Mutating a nanobody against a YhbY family RNA-binding protein

The target was a YhbY family RNA-binding protein from Erysipelotrichia, possibly a single domain of it, and the starting binder was a 118-residue nanobody.

Target sequence: MLTPQQKKTLKSLASTSKLRYQIGKNDLTPSLILMLDKALVAHELIKIDVMKGCSLPIMEIALDIANDLNAELVHVIGRVIVLYRKNKNNPKIKI

Starting nanobody: QVQLQESGGGLVQPGGSLRLSCAASGSSFIPNAMGWYRQVPGKERELVATIGILGNTTFADSARGRFTISRGNAKNTVYLQMNNLKPEDTAVYYCWSRFYGSGRQETWGQGTQVTVSS

Predicted structure:
């Protein structure tokens, strides 16, 4: 569980990050989950754009994604979801 | 349409064990998550355990340490191993799945009775 200070630090790091992934019309498929899992292993902190073609409520998608990836939901701004998952074997981000 | 088929319920003495099985069929999609809920008459359906596509699990406090959950290799089946059963575990157990295919969908099985009684 992230502390409020850890979330604040991660929100700041995410605001300048160029790492973006997309959820389109096909929603949160198993193949997308597997790809995002690899992204979290590599980067620990990612941003996911939910495209307008996806009709699902953003918070519903955000909670599903976080659960499916065993990740912390850092922030949701508009249609952008920010996730964090520590790579215990090879940490990238100090928080 | 995804359909869930449960099996493995029944009558067991306190301290006994049961294994529930559930298979998802009727779609080529693999559920993102599968699991089990239970319901005692007059109460709300409550979470027992879930397991996701990555193998990550969630347990209700009442099940933690006594129950285990697993998915089959094809990821369209889920199993709940229930050990050290207590009378308060008596309920209808429902298989549950969440998948994405033409939107977000949750699907429930018809339920299987588990009765723990001496």
């Amino acid at each position: 569980m992230l502390t409020p200070q850890q979330k604040k630090t991660l929100k700041s790091l995410a605001s300048t990050s160029k790492l973006r992934y997309q959820i389109g019309k096909n929603d949160l498929t198993p193949s997308l989950i597997l790809m995002l899992d690899k992204a979290l292993v590599a980067h620990e902190l990612i941003k996911i754009d939910v495209m307008k073609g996806c009709s699902l409520p953003i918070m519903e998608i955000a909670l599903d994604i976080a659960n499916d990836l065993n990740a912390e939901l850092v922030h949701v701004i508009g249609r952008v979801i920010v996730l964090y998952r520590k790579n215990k074997n090879n940490p990238k981000i100090k928080i | 349409q995804v359909q869930l088929q449960e099996s493995g319920g029944g009558l067991v003495q306190p301290g006994g064990s049961l294994r529930l099985s559930c298979a998802a069929s009727g779609s080529s999609f693999i559920p993102n998550a599968m699991g089990w809920y239970r319901q005692v008459p007059g109460k709300e359906r409550e979470l027992v355990a879930t397991i996701g596509i990555l193998g990550n699990t969630t347990f209700a406090d009442s099940a933690r340490g006594r129950f285990t959950i697993s998915r089959g290799n094809a990821k369209n089946t889920v199993y709940l191993q229930m050990n050290n059963l207590k009378p308060e575990d008596t309920a209808v157990y429902y298989c549950w799945s969440r998948f994405y295919g033409s939107g977000r969908q949750e699907t429930w099985g018809q339920g299987t009775q588990v009765t723990v009684s001496s």

Numbering runs sequentially along each chain, without an antibody scheme. All structures and binding changes here were computed from modelled interfaces, and none was measured.

The nanobody used all three CDRs. In CDR1, N32 hydrogen-bonded to target D68 and the backbone of target L28. In CDR2, I53 lay against target I33, L54 against target D37 and L69, and N56 against target N70, with a hydrogen bond to the target's N67 backbone. CDR3 faced acidic residues: R98 formed salt bridges with target D64 and D68, and R104 with target E60 and D64, while also touching target L56. Y100 rested on target D27, L28 and L56 and hydrogen-bonded to target D64, and the G103 backbone bonded to target D27.

Each variant was compared with the working design, the best one up to that point.

Variant 1. N56->L in CDR2 was predicted to impair binding. Leucine kept contact with target N70 and reached target L69, but its side chain could not hydrogen-bond to the target's N67 backbone. Binder N32 also lost its bond to target L28. New packing elsewhere, on target P30 and L34, apparently did not compensate.

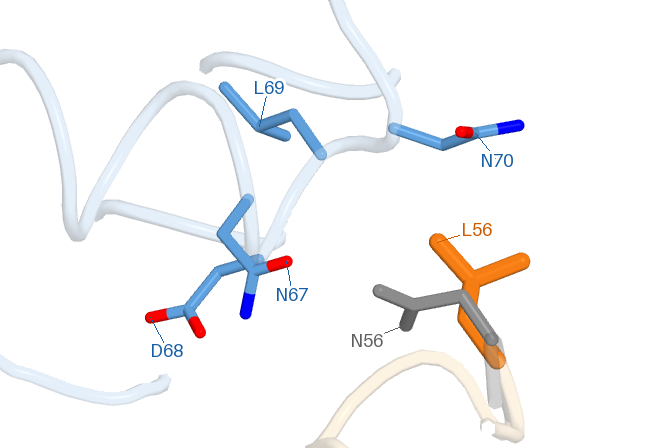
N56->L beside target N67, D68, L69 and N70, with the old side chain gray, the new one orange and the target blue. In every panel, a dashed line is a polar contact in that particular model; some don't hold up in repeat predictions, and the text doesn't count them.

Variant 2. With N32->I, N56->L and S102->G together, predicted binding was improved. In CDR1, binder I32 gave up asparagine's hydrogen bonds to pack on target T29 and P30, and binder I30 also met that proline. Binder L56 lay on target N70, G102 in CDR3 grazed target D27 and S55, and R98 lost target D64. Since N56->L alone had been unfavorable, the gain probably involved the other mutations, perhaps through nonpolar packing on the proline ring. All three entered the working design.

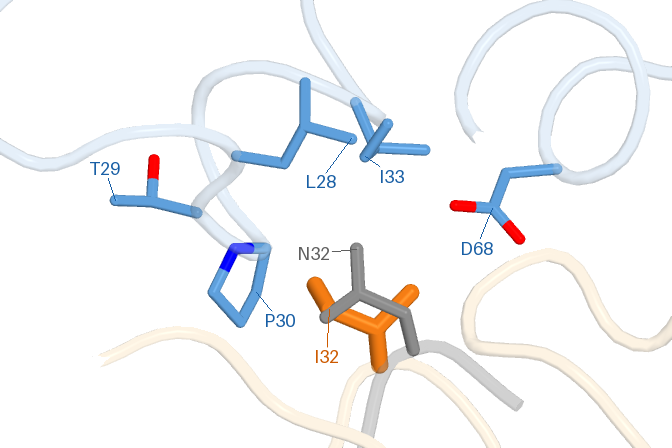
N32->I with target L28, T29, P30, I33 and D68.

Variant 3. F29->R in CDR1 with L56->E in CDR2 was predicted to impair binding severely. Binder F29 had made no stable target contact, while binder L56 had rested on target N70. The model could not place this variant reliably, so contacts offered no explanation. Glutamate near target D68 might be repelled, or losing phenylalanine might unsettle CDR1.

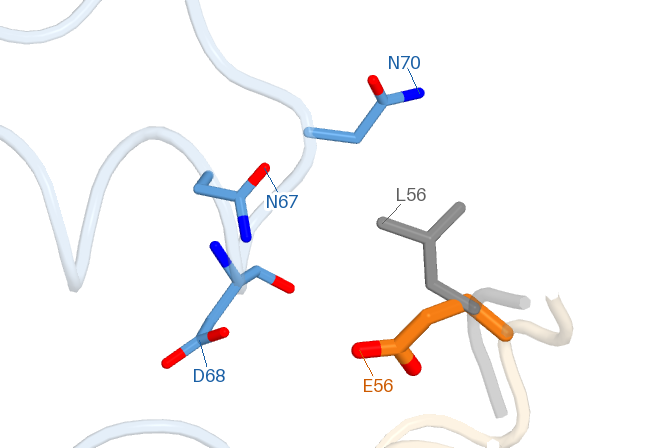
L56->E near target N67, D68 and N70.

Variant 4. Predicted binding was sharply reduced by I32->A, L56->S and R98->L, and no dependable arrangement emerged. The mutations shortened the side chains packing on target T29, P30 and N70 and removed the charge paired with target D68. Their separate costs were unknown.

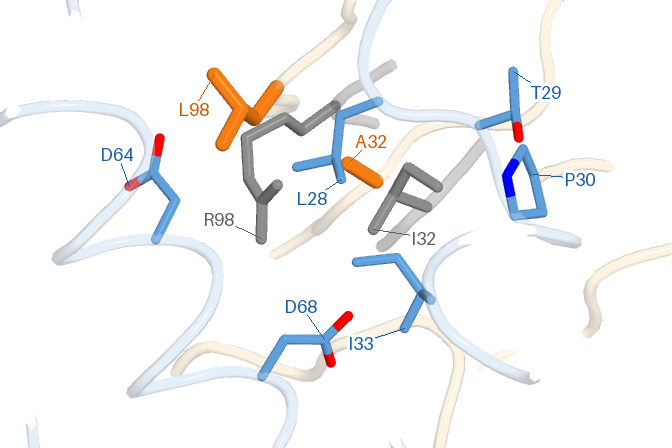
I32->A and R98->L with target T29, P30, D64 and D68.

Variant 5. The combination I30->V, R98->L and G102->N greatly reduced predicted binding. Binder V30 only brushed target P30, and N102 found no lasting partner. Binder L98 packed on target D64 but could not replace the salt bridge to target D68, and the G103 backbone lost its bond to target D27. A nonpolar side chain among carboxylates was a plausible cause, though it was not isolated.

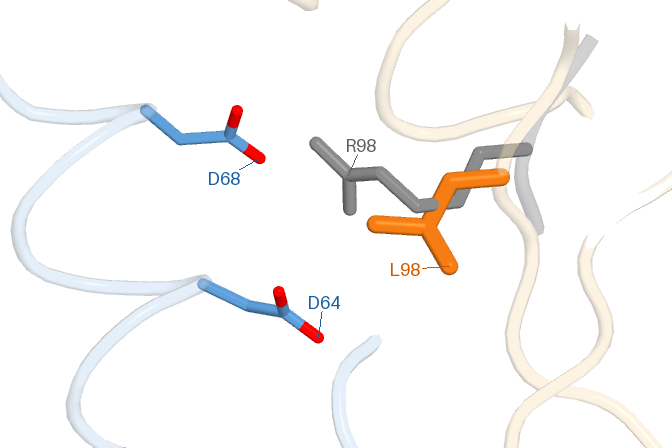
R98->L beside target D64 and D68.

Variant 6. I32->M, Y100->V and R104->S were together predicted to impair binding heavily, leaving the complex uncertain. Valine lacked the ring that had covered target D27, L28 and L56 and the hydroxyl suited to target D64. Serine could not form arginine's salt bridge to that aspartate, and methionine changed the shape facing target P30. Any of these could have contributed.

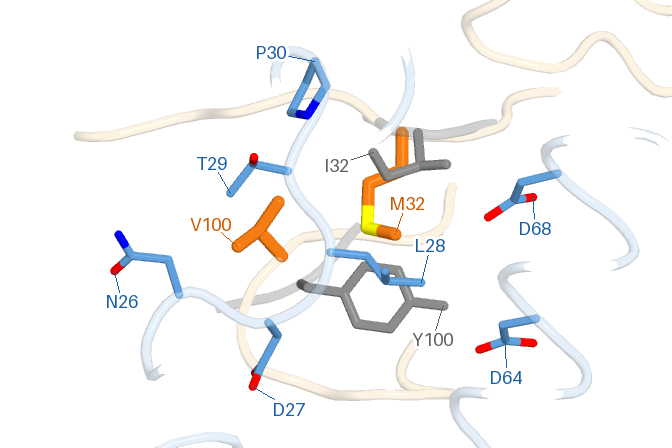
Y100->V and I32->M with target D27, L28, T29, P30 and D64, the variant superimposed on the earlier design's pose.

Variant 7. R98->E alone caused a large drop in predicted binding. Arginine had paired with target D68, and with glutamate the model found no convincing placement. Charge reversal probably turned attraction into repulsion beside target D64 and D68.

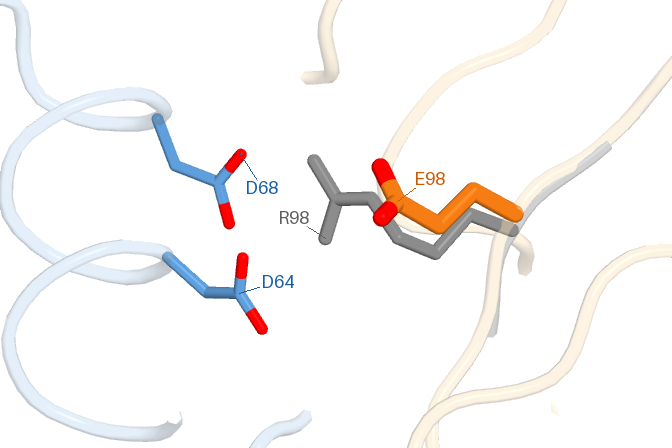
R98->E beside target D64 and D68.

Variant 8. Predicted binding was reduced when the reversion L56->N accompanied R98->N. Neither asparagine engaged the target steadily, so the packing on target N70 and the salt bridge to target D68 disappeared. Binder Y100 gained a hydrogen bond to target D68, but CDR2 slipped off target I33. The penalty was milder than in variant 7, consistent with a neutral polar residue being less disruptive here than an acid.

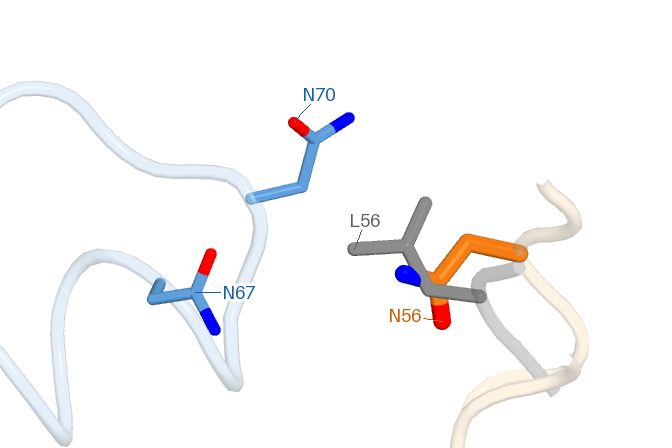
L56->N near target N67 and N70.

Variant 9. For I32->V, R98->Y and Y100->S, predicted binding fell steeply. The variant trimmed the side chain on target P30, removed the positive charge at target D68 and stripped the ring from target L28. Without a trustworthy model of the complex, the loss could not be apportioned.

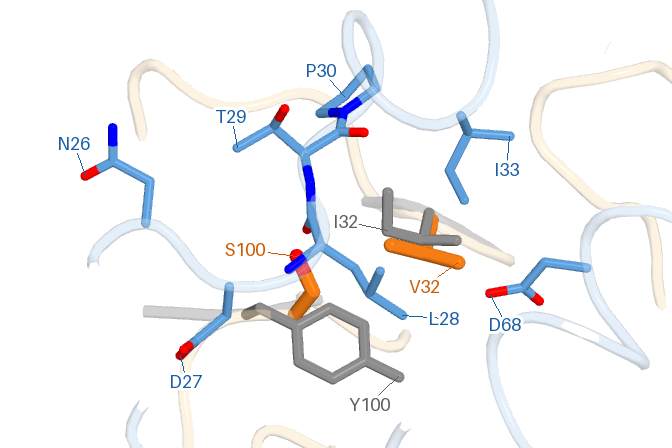
Y100->S and I32->V with target D27, L28, T29, P30 and D68, the variant overlaid on the earlier design's pose.

Variant 10. I30->D in CDR1 and G52->N in CDR2 were predicted to improve binding. Binder D30 packed on target P30, as isoleucine had. Binder G52 had held no steady contact, whereas N52 hydrogen-bonded to the backbone of target D68. That added polar anchor was the likelier source of the gain, though neither mutation was tried alone. Both were carried forward.

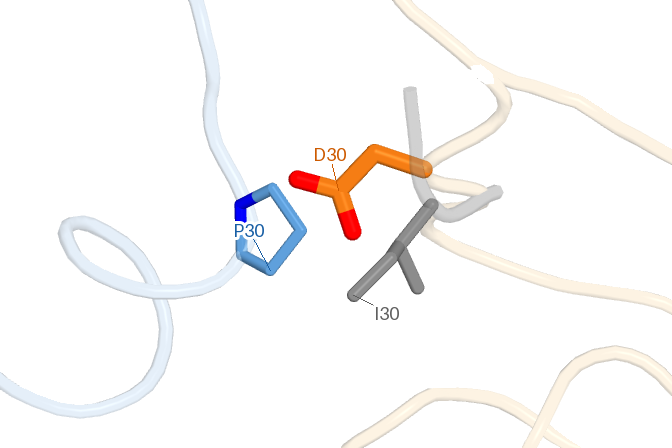
I30->D beside target P30.

Variant 11. I53->V in CDR2 improved predicted binding and joined the working design. Valine packed on target P30 and I33 just as isoleucine had, so the contacts did not explain the gain. The smaller branched side chain may simply have fitted this nonpolar patch more comfortably.

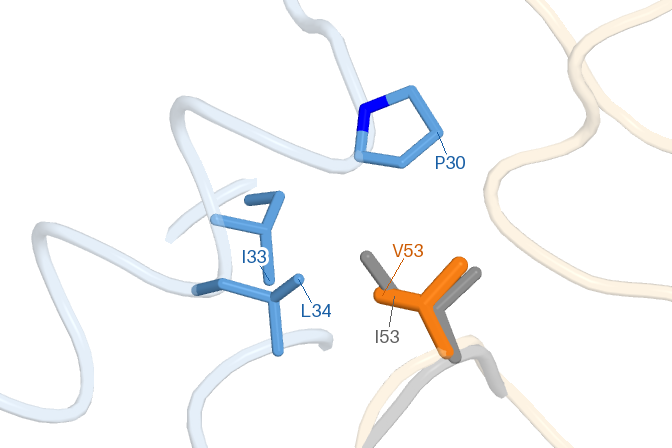
I53->V with target P30, I33 and L34.

Variant 12. Pairing N52->F with Y100->L left predicted binding far weaker and the nanobody's position unresolved. Neither new side chain could hydrogen-bond, whereas binder N52 had bonded to the target's D68 backbone and Y100 to target D64. Phenylalanine may also have crowded a position previously filled by small residues.

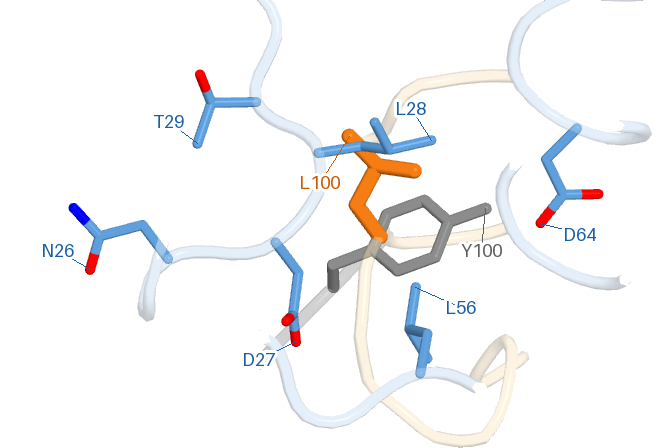
Y100->L with target D27, L28, L56 and D64, the variant placed on the earlier design's pose.

Variant 13. D30->F, I32->W and Y100->V were predicted to impair binding greatly, and no reliable complex was obtained. Two large rings replaced the compact side chains on target T29 and P30, while the tyrosine bonded to target D64 was removed. Crowding in CDR1 and lost CDR3 contacts were both plausible causes.

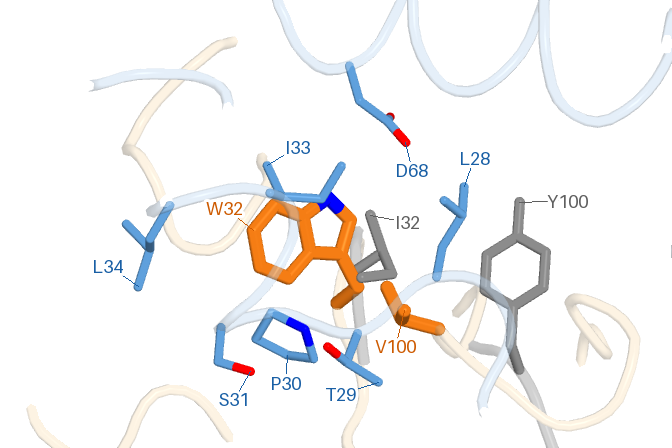
Y100->V and I32->W with target L28, T29, P30, I33 and D68, the variant shown on the earlier design's pose.

Variant 14. The single CDR2 mutation L54->P strongly reduced predicted binding. Leucine had spanned target I33, L34, D37 and L69, and proline kept the first three but missed L69. Binder V53 also left target I33, and the G103 backbone lost its bonds to target D27 and S55. Proline's shorter reach and constrained backbone probably shifted the nanobody's seating.

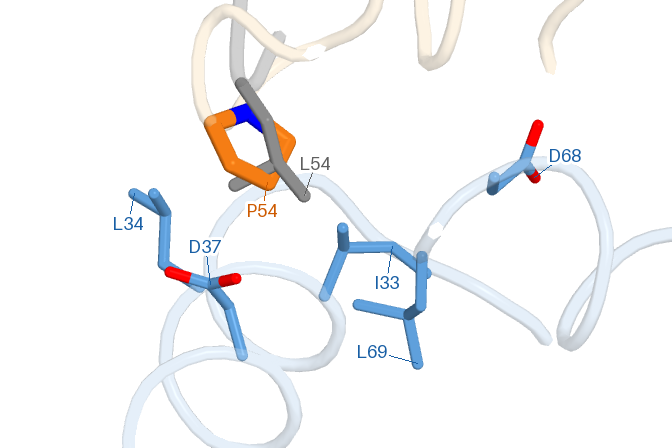
L54->P among target I33, L34, D37, D68 and L69.

Variant 15. Y100->W in CDR3 was predicted to impair binding. Tryptophan retained packing on target L28 but lost target D27 and L56 and the hydrogen bond to target D64. Binder G103 lost both backbone bonds, and R104 no longer packed on target E60. An aromatic ring was apparently insufficient without tyrosine's shape and hydroxyl.

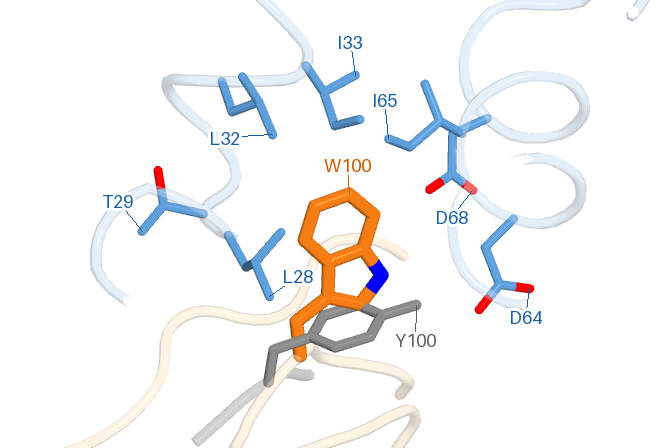
Y100->W with target L28, T29, I33, D64 and D68.

Variant 16. After G102->F in CDR3, predicted binding was essentially unchanged. Like glycine, phenylalanine only skimmed target D27 and S55, suggesting that its ring pointed away from the interface. The working design kept glycine.

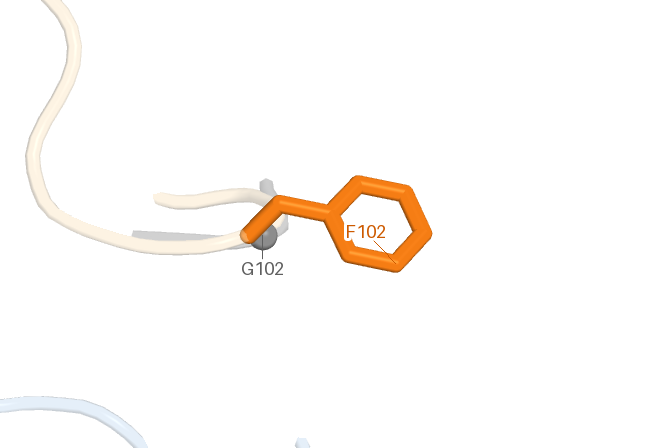
G102->F, with no target residue near enough to be drawn.

The best design was variant 11, carrying I30->D, N32->I, G52->N, I53->V, N56->L and S102->G. Its predicted binding was much better than the starting nanobody's, and its interface was modelled with confidence.

Final nanobody: QVQLQESGGGLVQPGGSLRLSCAASGSSFDPIAMGWYRQVPGKERELVATINVLGLTTFADSARGRFTISRGNAKNTVYLQMNNLKPEDTAVYYCWSRFYGGGRQETWGQGTQVTVSS

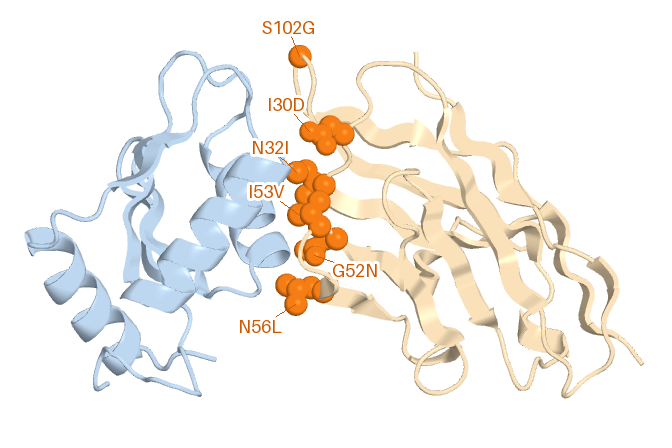
The final complex, with the target pale blue, the binder pale orange and side chains differing from the start as orange spheres.

The predictions favored a binder that serves two neighboring surfaces. The largely nonpolar patch of target T29, P30, I33, L34 and L69 suited aliphatic side chains: isoleucine at binder position 32, valine at 53 and leucine at 54. The acidic stretch of target E60, D64 and D68 suited arginines at binder 98 and 104 and a backbone-bonding asparagine at 52, although the evidence for 32, 52 and 104 came from combined mutations. Tyrosine at binder 100 covered target D27, L28 and L56 while bonding to target D64, and the binder's G103 backbone held target D27 and S55.

The clearest things to avoid were an acid at binder 98, proline at 54 and tryptophan at 100. Every variant that replaced R98 or Y100 had reduced predicted binding, whereas binder position 102 accepted a large ring with no evident benefit or cost.